Researcher: The target is a putative transcriptional regulator from bacteria: MADKDDLIALGREIRRHRKALGLSQEALAERAGLHRNYVGFLERGERNPSATTIFGLARTLGVRVSELVAGVG

The starting nanobody, numbered sequentially along its chain, is: QVQLVESGGGLVQPGGSLRLSCAASGFTLGSGSNYLMGWFRQAPGQGLEAVAAIQTSSDSTYYADSVKGRFTISRDNSKNTLYLQMNSLRAEDTAVYYCAAFRLGYRSSYGGGDYWGQGTLVTVSS

Modelled complex:
Amino acid sequence: MADKDDLIALGREIRRHRKALGLSQEALAERAGLHRNYVGFLERGERNPSATTIFGLARTLGVRVSELVAGVG
Amino acid sequence: QVQLVESGGGLVQPGGSLRLSCAASGFTLGSGSNYLMGWFRQAPGQGLEAVAAIQTSSDSTYYADSVKGRFTISRDNSKNTLYLQMNSLRAEDTAVYYCAAFRLGYRSSYGGGDYWGQGTLVTVSS
Repeated sequence: MADKDDLIALGREIRRHRKALGLSQEALAERAGLHRNYVGFLERGERNPSATTIFGLARTLGVRVSELVAGVG
Repeated sequence: QVQLVESGGGLVQPGGSLRLSCAASGFTLGSGSNYLMGWFRQAPGQGLEAVAAIQTSSDSTYYADSVKGRFTISRDNSKNTLYLQMNSLRAEDTAVYYCAAFRLGYRSSYGGGDYWGQGTLVTVSS
């Protein structure tokens, strides 16, 4: 079962990278093949994304999986 | 500290099978802290490719399109070990295979959240 704090932190990293590209949540969702509201849920830590979703987001954002999921470098 | 040690690589003929193992220490693969664990490969002269991954909290899996239906990622929590079963191997599967673990979420107070093994070579050749 995913730790709530881990999901919140992951959501903040998704938001940080999305904003760095100037994308709206809807634009990111469209590019990543996700429902238009799902990115919002992820960024607020309200969903535990599947492995496929994590890899898809990393690809769409142009970052390594490690940069997305670990957050701090 | 977290360590990942791969084993099981070797030389195999096309159409053959091989099972890679990744022994983890420094964390437990059961419930608790959530990791994305997976296998990455690098063929000579190529970049690093994600092959398969599993999210430890849910057992959700990811497979690259090039390996779907042929490779299966799994784990044995009692042995703290991740596996990659590789069937119907092809010459293009030849690569160094790396095991990796990524802690999901923010971990700045504890340092980095990603760990890598040293790799194991898989050669698929007649």

Modeller: Every structure and binding outcome here is a computational prediction, not an assay result.

Researcher: With the starting nanobody as the template, should the swap G105A be avoided?

Modeller: Yes, predicted binding drops. In the binder's CDR3, G105 makes a backbone-to-backbone hydrogen bond with target V69, and the alanine mutant cannot be placed reliably on the target. Glycine has no side chain, which probably permits the close approach or backbone shape that this bond needs.

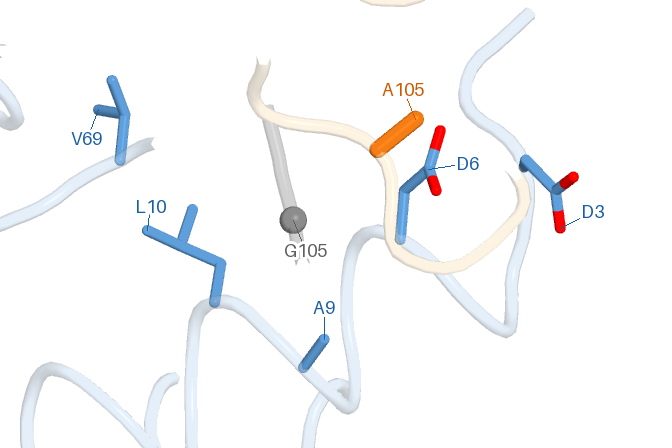
G105A laid onto the template's pose near target D3, D6, A9, L10 and V69, with the old side chain gray, the new one orange and target residues blue. In every panel, a dashed line is a polar contact in that particular model; the text goes by what most predictions agree on, which may be fewer bonds.

Researcher: Does R103S give better affinity than the template has?

Modeller: No, predicted affinity is poorer. R103, in CDR3, forms a salt bridge with target D6, whereas the serine mutant has no clear binding mode. Serine is short and uncharged, so losing that charge pair is the likely cost.

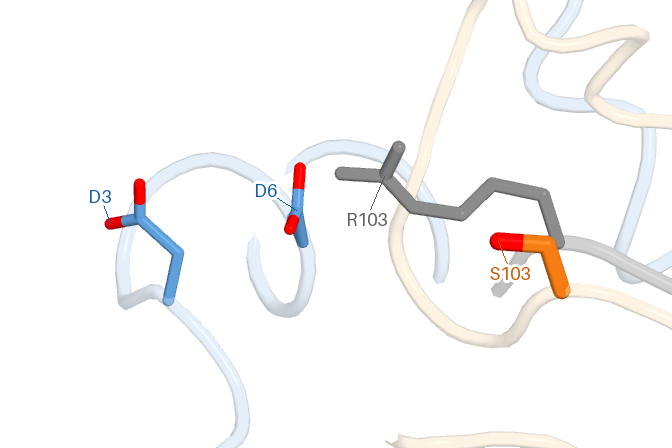
R103S beside target D3 and D6.

Researcher: True or false: G105R strengthens binding.

Modeller: False; modelled binding gets weaker. The template's backbone bond to target V69 gives way to an uncertain pose. Arginine could in principle pair with nearby target D6, but as with alanine, the position seems to lack room for a side chain.

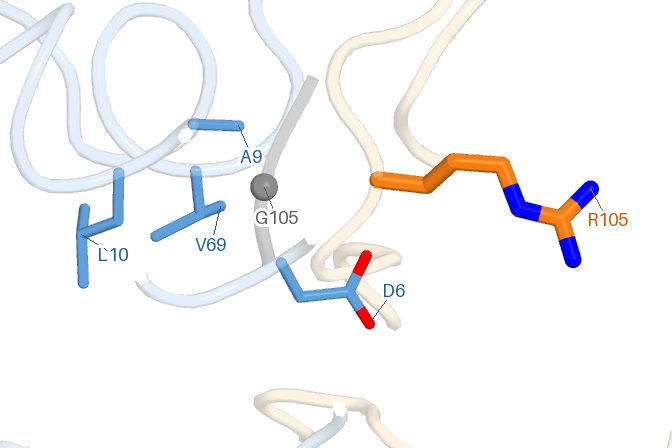
G105R near target D6, A9, L10 and V69.

Researcher: Should G105S be avoided?

Modeller: Yes, computed binding drops, and no dependable pose shows the bond to target V69. Alanine, arginine and serine differ in size and polarity yet all lose, which points to a need for glycine itself. The template keeps G105.

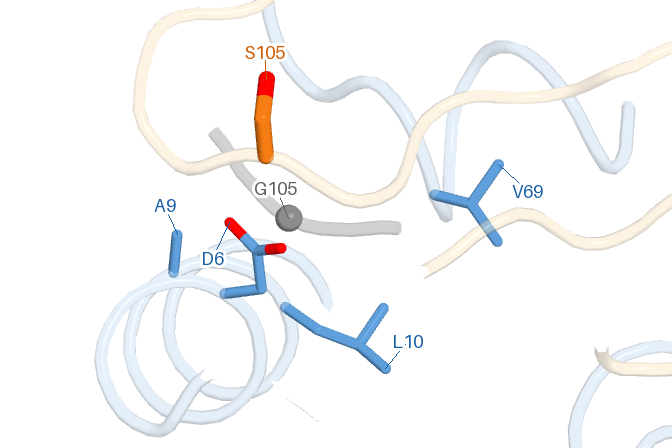
G105S laid onto the template's pose, with target D6, A9, L10 and V69.

Researcher: Does L36V improve on the template's affinity?

Modeller: No, it is predicted to be poorer. L36, in CDR1, rests against A51 and F55 on a target helix, and with valine the binder's placement is unresolved. Valine is also hydrophobic but shorter, so it may not reach that patch.

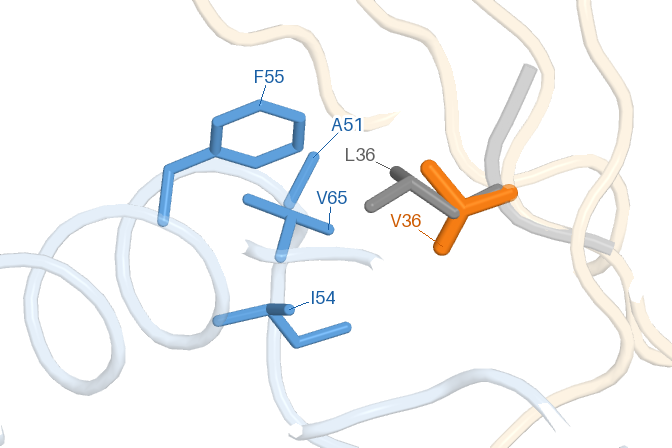
L36V with target A51, I54, F55 and V65.

Researcher: True or false: S31T strengthens binding.

Modeller: False; predicted binding is essentially unchanged. Neither serine nor threonine at this CDR1 position stays in contact with the target, so the extra methyl group presumably has little to act on. The template stays as it is.

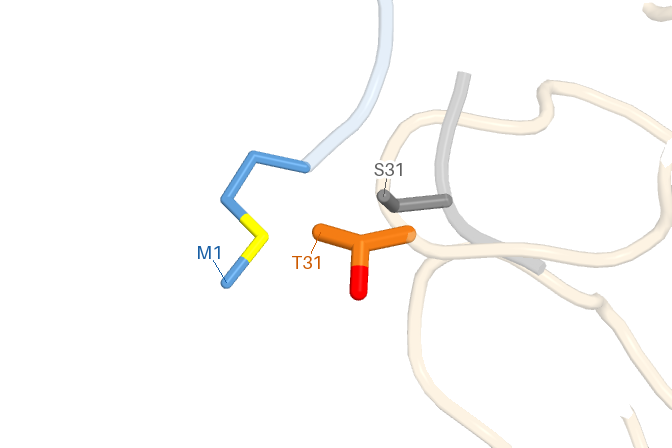
S31T with target M1.

Researcher: Should L36R be avoided?

Modeller: Yes, binding is expected to drop. Leucine's contact with target A51 and F55 is nonpolar, and the arginine mutant finds no convincing fit. Burying a charge there would be costly. Taken with valine, this suggests that both size and hydrophobicity matter.

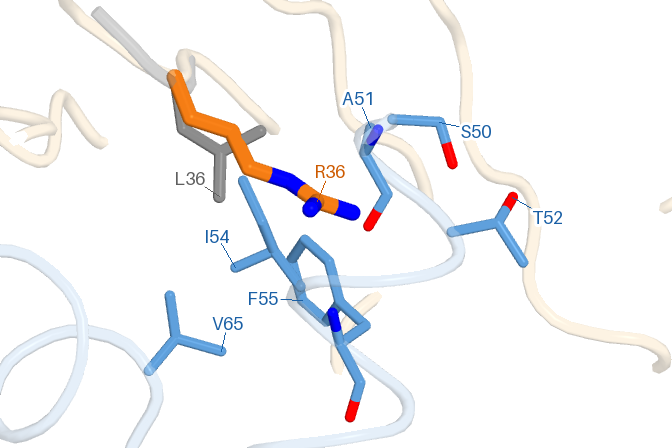
L36R laid onto the template's pose, near target A51, I54, F55 and V65.

Researcher: Does Y62A give better affinity than the template has?

Modeller: No, computed affinity is poorer. Y62, in CDR2, lies against target A51 and F55, and the mutant's position on the target is uncertain. Alanine removes the whole ring, probably leaving that hydrophobic surface poorly covered.

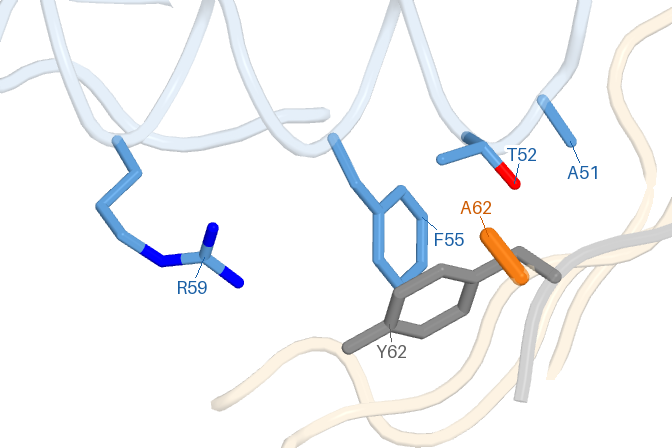
Y62A with target A51, T52, F55 and R59.

Researcher: True or false: Y106V strengthens binding.

Modeller: False; modelled binding is about the same. In CDR3, Y106 only grazes target A70, and valine just brushes target G71. Neither appears to contribute much, and the swap is not carried forward.

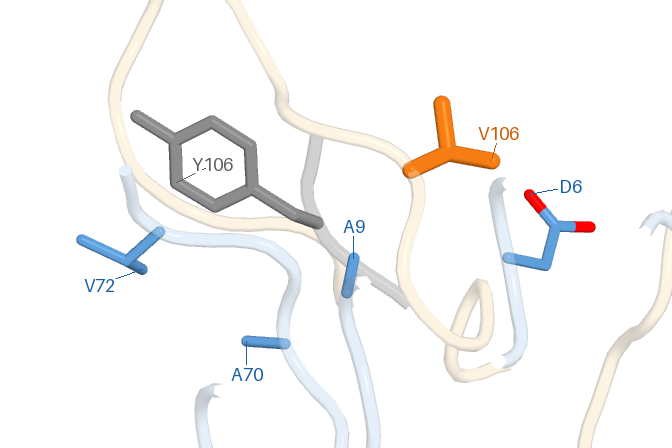
Y106V near target D6, A9, A70 and V72.

Researcher: Should S57G be avoided?

Modeller: Yes, predicted binding drops. S57, in CDR2, touches target M1 and A2 and hydrogen-bonds to target N48, while the glycine mutant has no well-defined pose. Removing the side chain may both cost those contacts and loosen the loop.

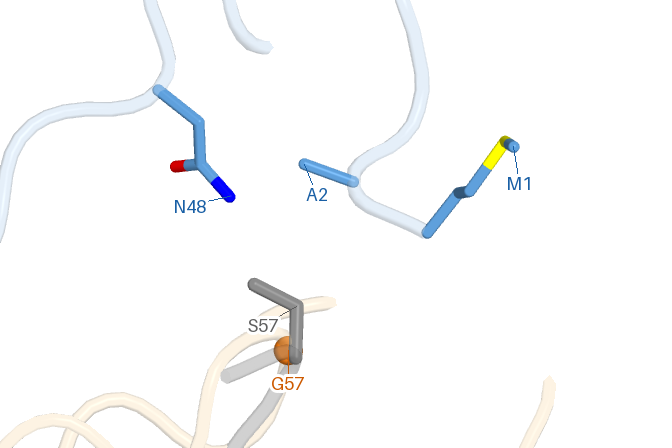
S57G with target M1, A2 and N48.

Researcher: Does Y62I improve on the template's affinity?

Modeller: No, predicted affinity is poorer. Tyrosine covers target A51 and F55, but isoleucine yields no trustworthy arrangement. Since alanine also loses, hydrophobicity alone seems insufficient, and a broad, flat ring may suit this surface better.

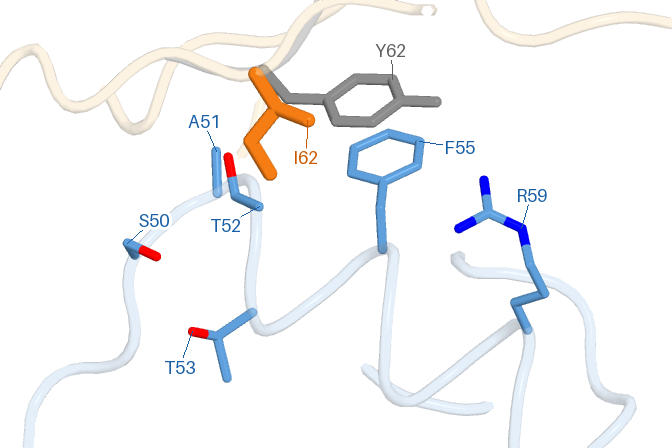
Y62I laid onto the template's pose, near target A51, T52 and F55.

Researcher: True or false: S31F, Q55W and D59P together strengthen binding.

Modeller: True, predicted binding improves greatly, and this mutant becomes the template. In CDR2, Q55 hydrogen-bonds to target N48 and the backbone of target P49. W55 gives up the N48 bond, keeps the P49 bond and adds packing against target A51 and V69. Tryptophan can do both jobs because its large ring system carries a hydrogen-bond donor. Binder positions 31 in CDR1 and 59 in CDR2 have no lasting target contact before or after.

Elsewhere, binder L36 gains contact with target V69, and binder L104 with target D6. Binder N34 and S57 lose touch with target A2, and S57 loses its bond to target N48. The tryptophan is a plausible contributor, but the swaps come together, so none can take the credit alone.

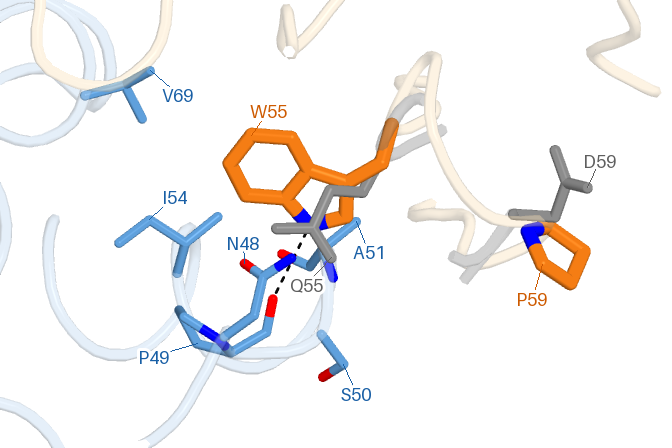
Q55W and D59P with target N48, P49, A51 and V69.

Researcher: Should the combination of A53W, W55L and R107H be avoided?

Modeller: Yes, computed binding drops sharply. In the template, CDR2's A53 sits against target F55, binder W55 engages target P49, A51 and V69, and CDR3's R107 forms a salt bridge with target E13. The mutant cannot be positioned with confidence. Tryptophan may crowd the space alanine occupies, leucine has no side-chain donor, and histidine is shorter than arginine and mostly neutral. Any of these could be responsible.

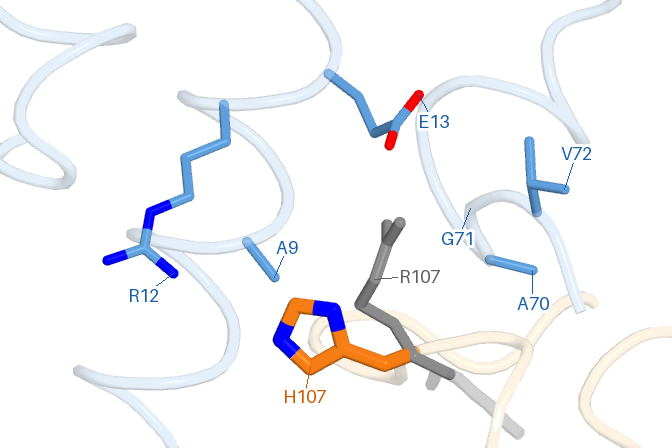
R107H laid onto the template's pose, near target R12, E13, A70 and G71.

Researcher: Does T61P give better affinity than the template has?

Modeller: No, predicted affinity is far poorer. T61, in CDR2, hydrogen-bonds through its backbone to target T52, and with proline no reliable pose emerges. Proline lacks a backbone NH and restricts the chain's shape, either of which could disrupt that bond.

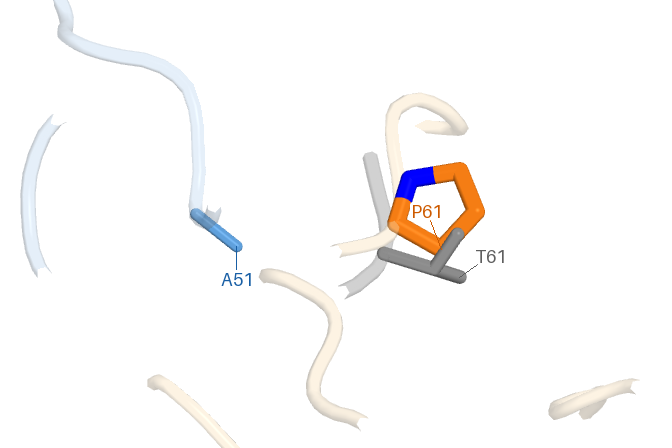
T61P beside target A51.

Researcher: True or false: L29F strengthens binding.

Modeller: True, modelled binding improves, and F29 joins the template. Neither leucine nor phenylalanine at this CDR1 position makes a consistent target contact, so the contacts don't explain the gain.

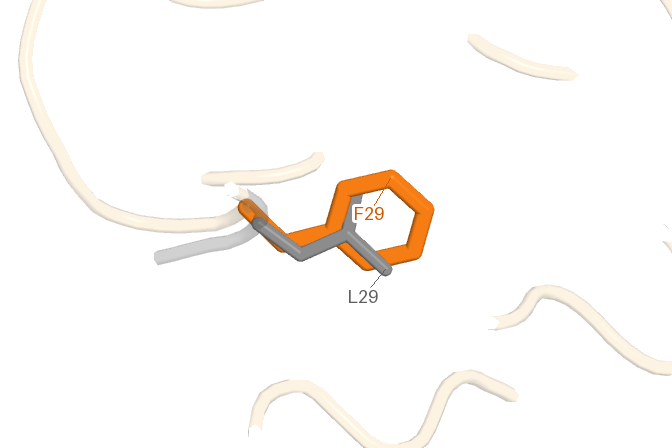
L29F, with no target residue close enough to be drawn.

Researcher: On this template, should Y62A be avoided?

Modeller: Yes, predicted binding drops steeply. Y62 lies across target A51, T52 and F55, while alanine reaches only A51, and the pose shifts. Binder W55 loses its bond to target P49 and its packing against target A51, and binder S60 loses its bond to the A51 backbone.

Binder F40 now meets target F55, and the backbones of binder G105 and G112 bond to target V72 and R64 respectively, but these do not compensate. The tyrosine apparently helps seat the rest of CDR2.

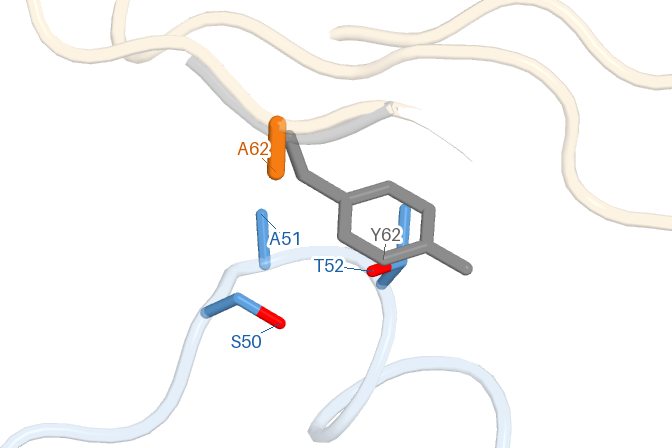
Y62A, with the old binder laid onto the new pose, near target S50, A51 and T52.

Researcher: Do R107L, S108W and D114N together improve on the template's affinity?

Modeller: No, computed affinity is far poorer. All lie in CDR3. R107 runs along target E13, G71 and G73, forms the salt bridge with E13 and hydrogen-bonds to the backbones of target L68 and V69. S108 only skims target G71, V72 and G73, as D114 does target S66 and A70. The mutant has no settled placement. Leucine cannot supply arginine's charge or hydrogen bonds, a likely cost, though the other swaps may share the blame.

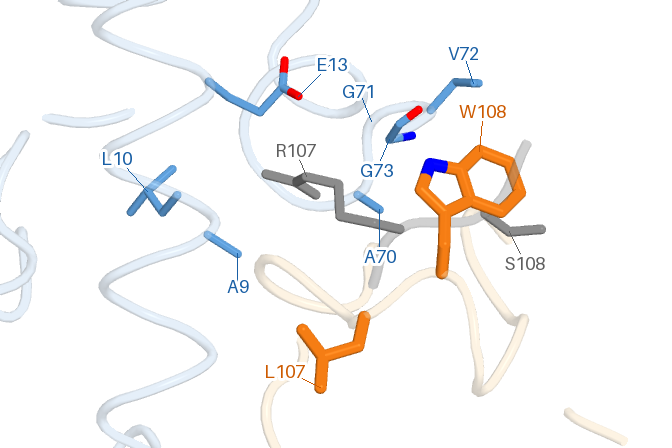
R107L and S108W laid onto the template's pose, near target E13, G71, V72 and G73.

Researcher: True or false: G113S strengthens binding.

Modeller: False; predicted binding gets much weaker. G113, in CDR3, hardly reaches target A70. Serine sits against it, but the salt bridge between binder R107 and target E13 disappears. The added side chain may reshape the loop, trading a valuable contact for a minor one.

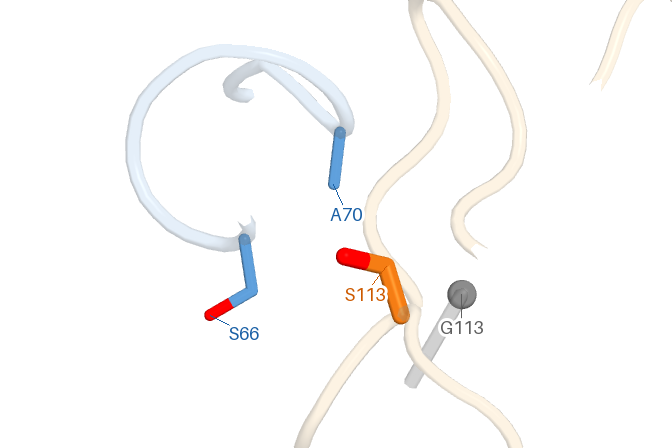
G113S with target S66 and A70.

Researcher: Which design is best overall?

Modeller: The template carrying L29F, S31F, Q55W and D59P, which is predicted to bind far better than the starting nanobody: QVQLVESGGGLVQPGGSLRLSCAASGFTFGFGSNYLMGWFRQAPGQGLEAVAAIWTSSPSTYYADSVKGRFTISRDNSKNTLYLQMNSLRAEDTAVYYCAAFRLGYRSSYGGGDYWGQGTLVTVSS

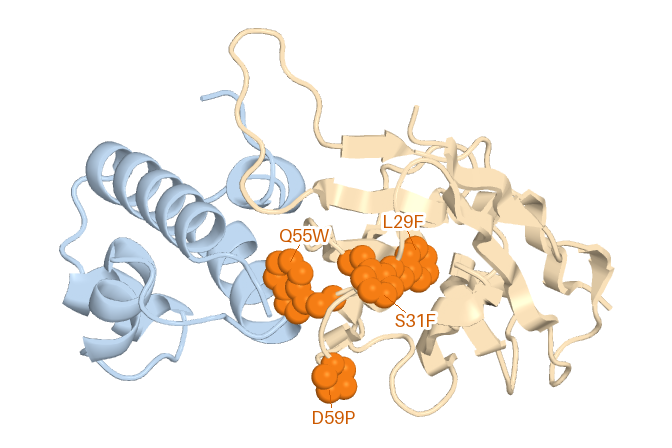
The whole final complex, with the target pale blue, the binder pale orange and the side chains that differ from the start as orange spheres.

Researcher: What does this target want from a binder?

Modeller: The predictions favor close-fitting nonpolar cover over target A51, F55 and V69. On the binder, that means an aromatic ring at 62 and leucine at 36, supported by A50, A53, F102 and L104. Binder W55 offers both packing and a hydrogen bond, though its evidence comes from combined swaps.

They also favor polar anchors: binder S60 and T61 bonding to target A51 and T52, glycine at binder 105 pairing with the backbone of target V69, and the long, positive R107 reaching target E13. Binder R103 and S57 matter in the starting design, although their contacts are not prominent in the final one.

They disfavor shortening or charging binder L36, removing the ring at 62, putting proline at 61 and adding side chains at 105 or 113. Binder positions 31 and 106 tolerate the swaps tried, and phenylalanine is favored at 29 despite making no steady contact with the target.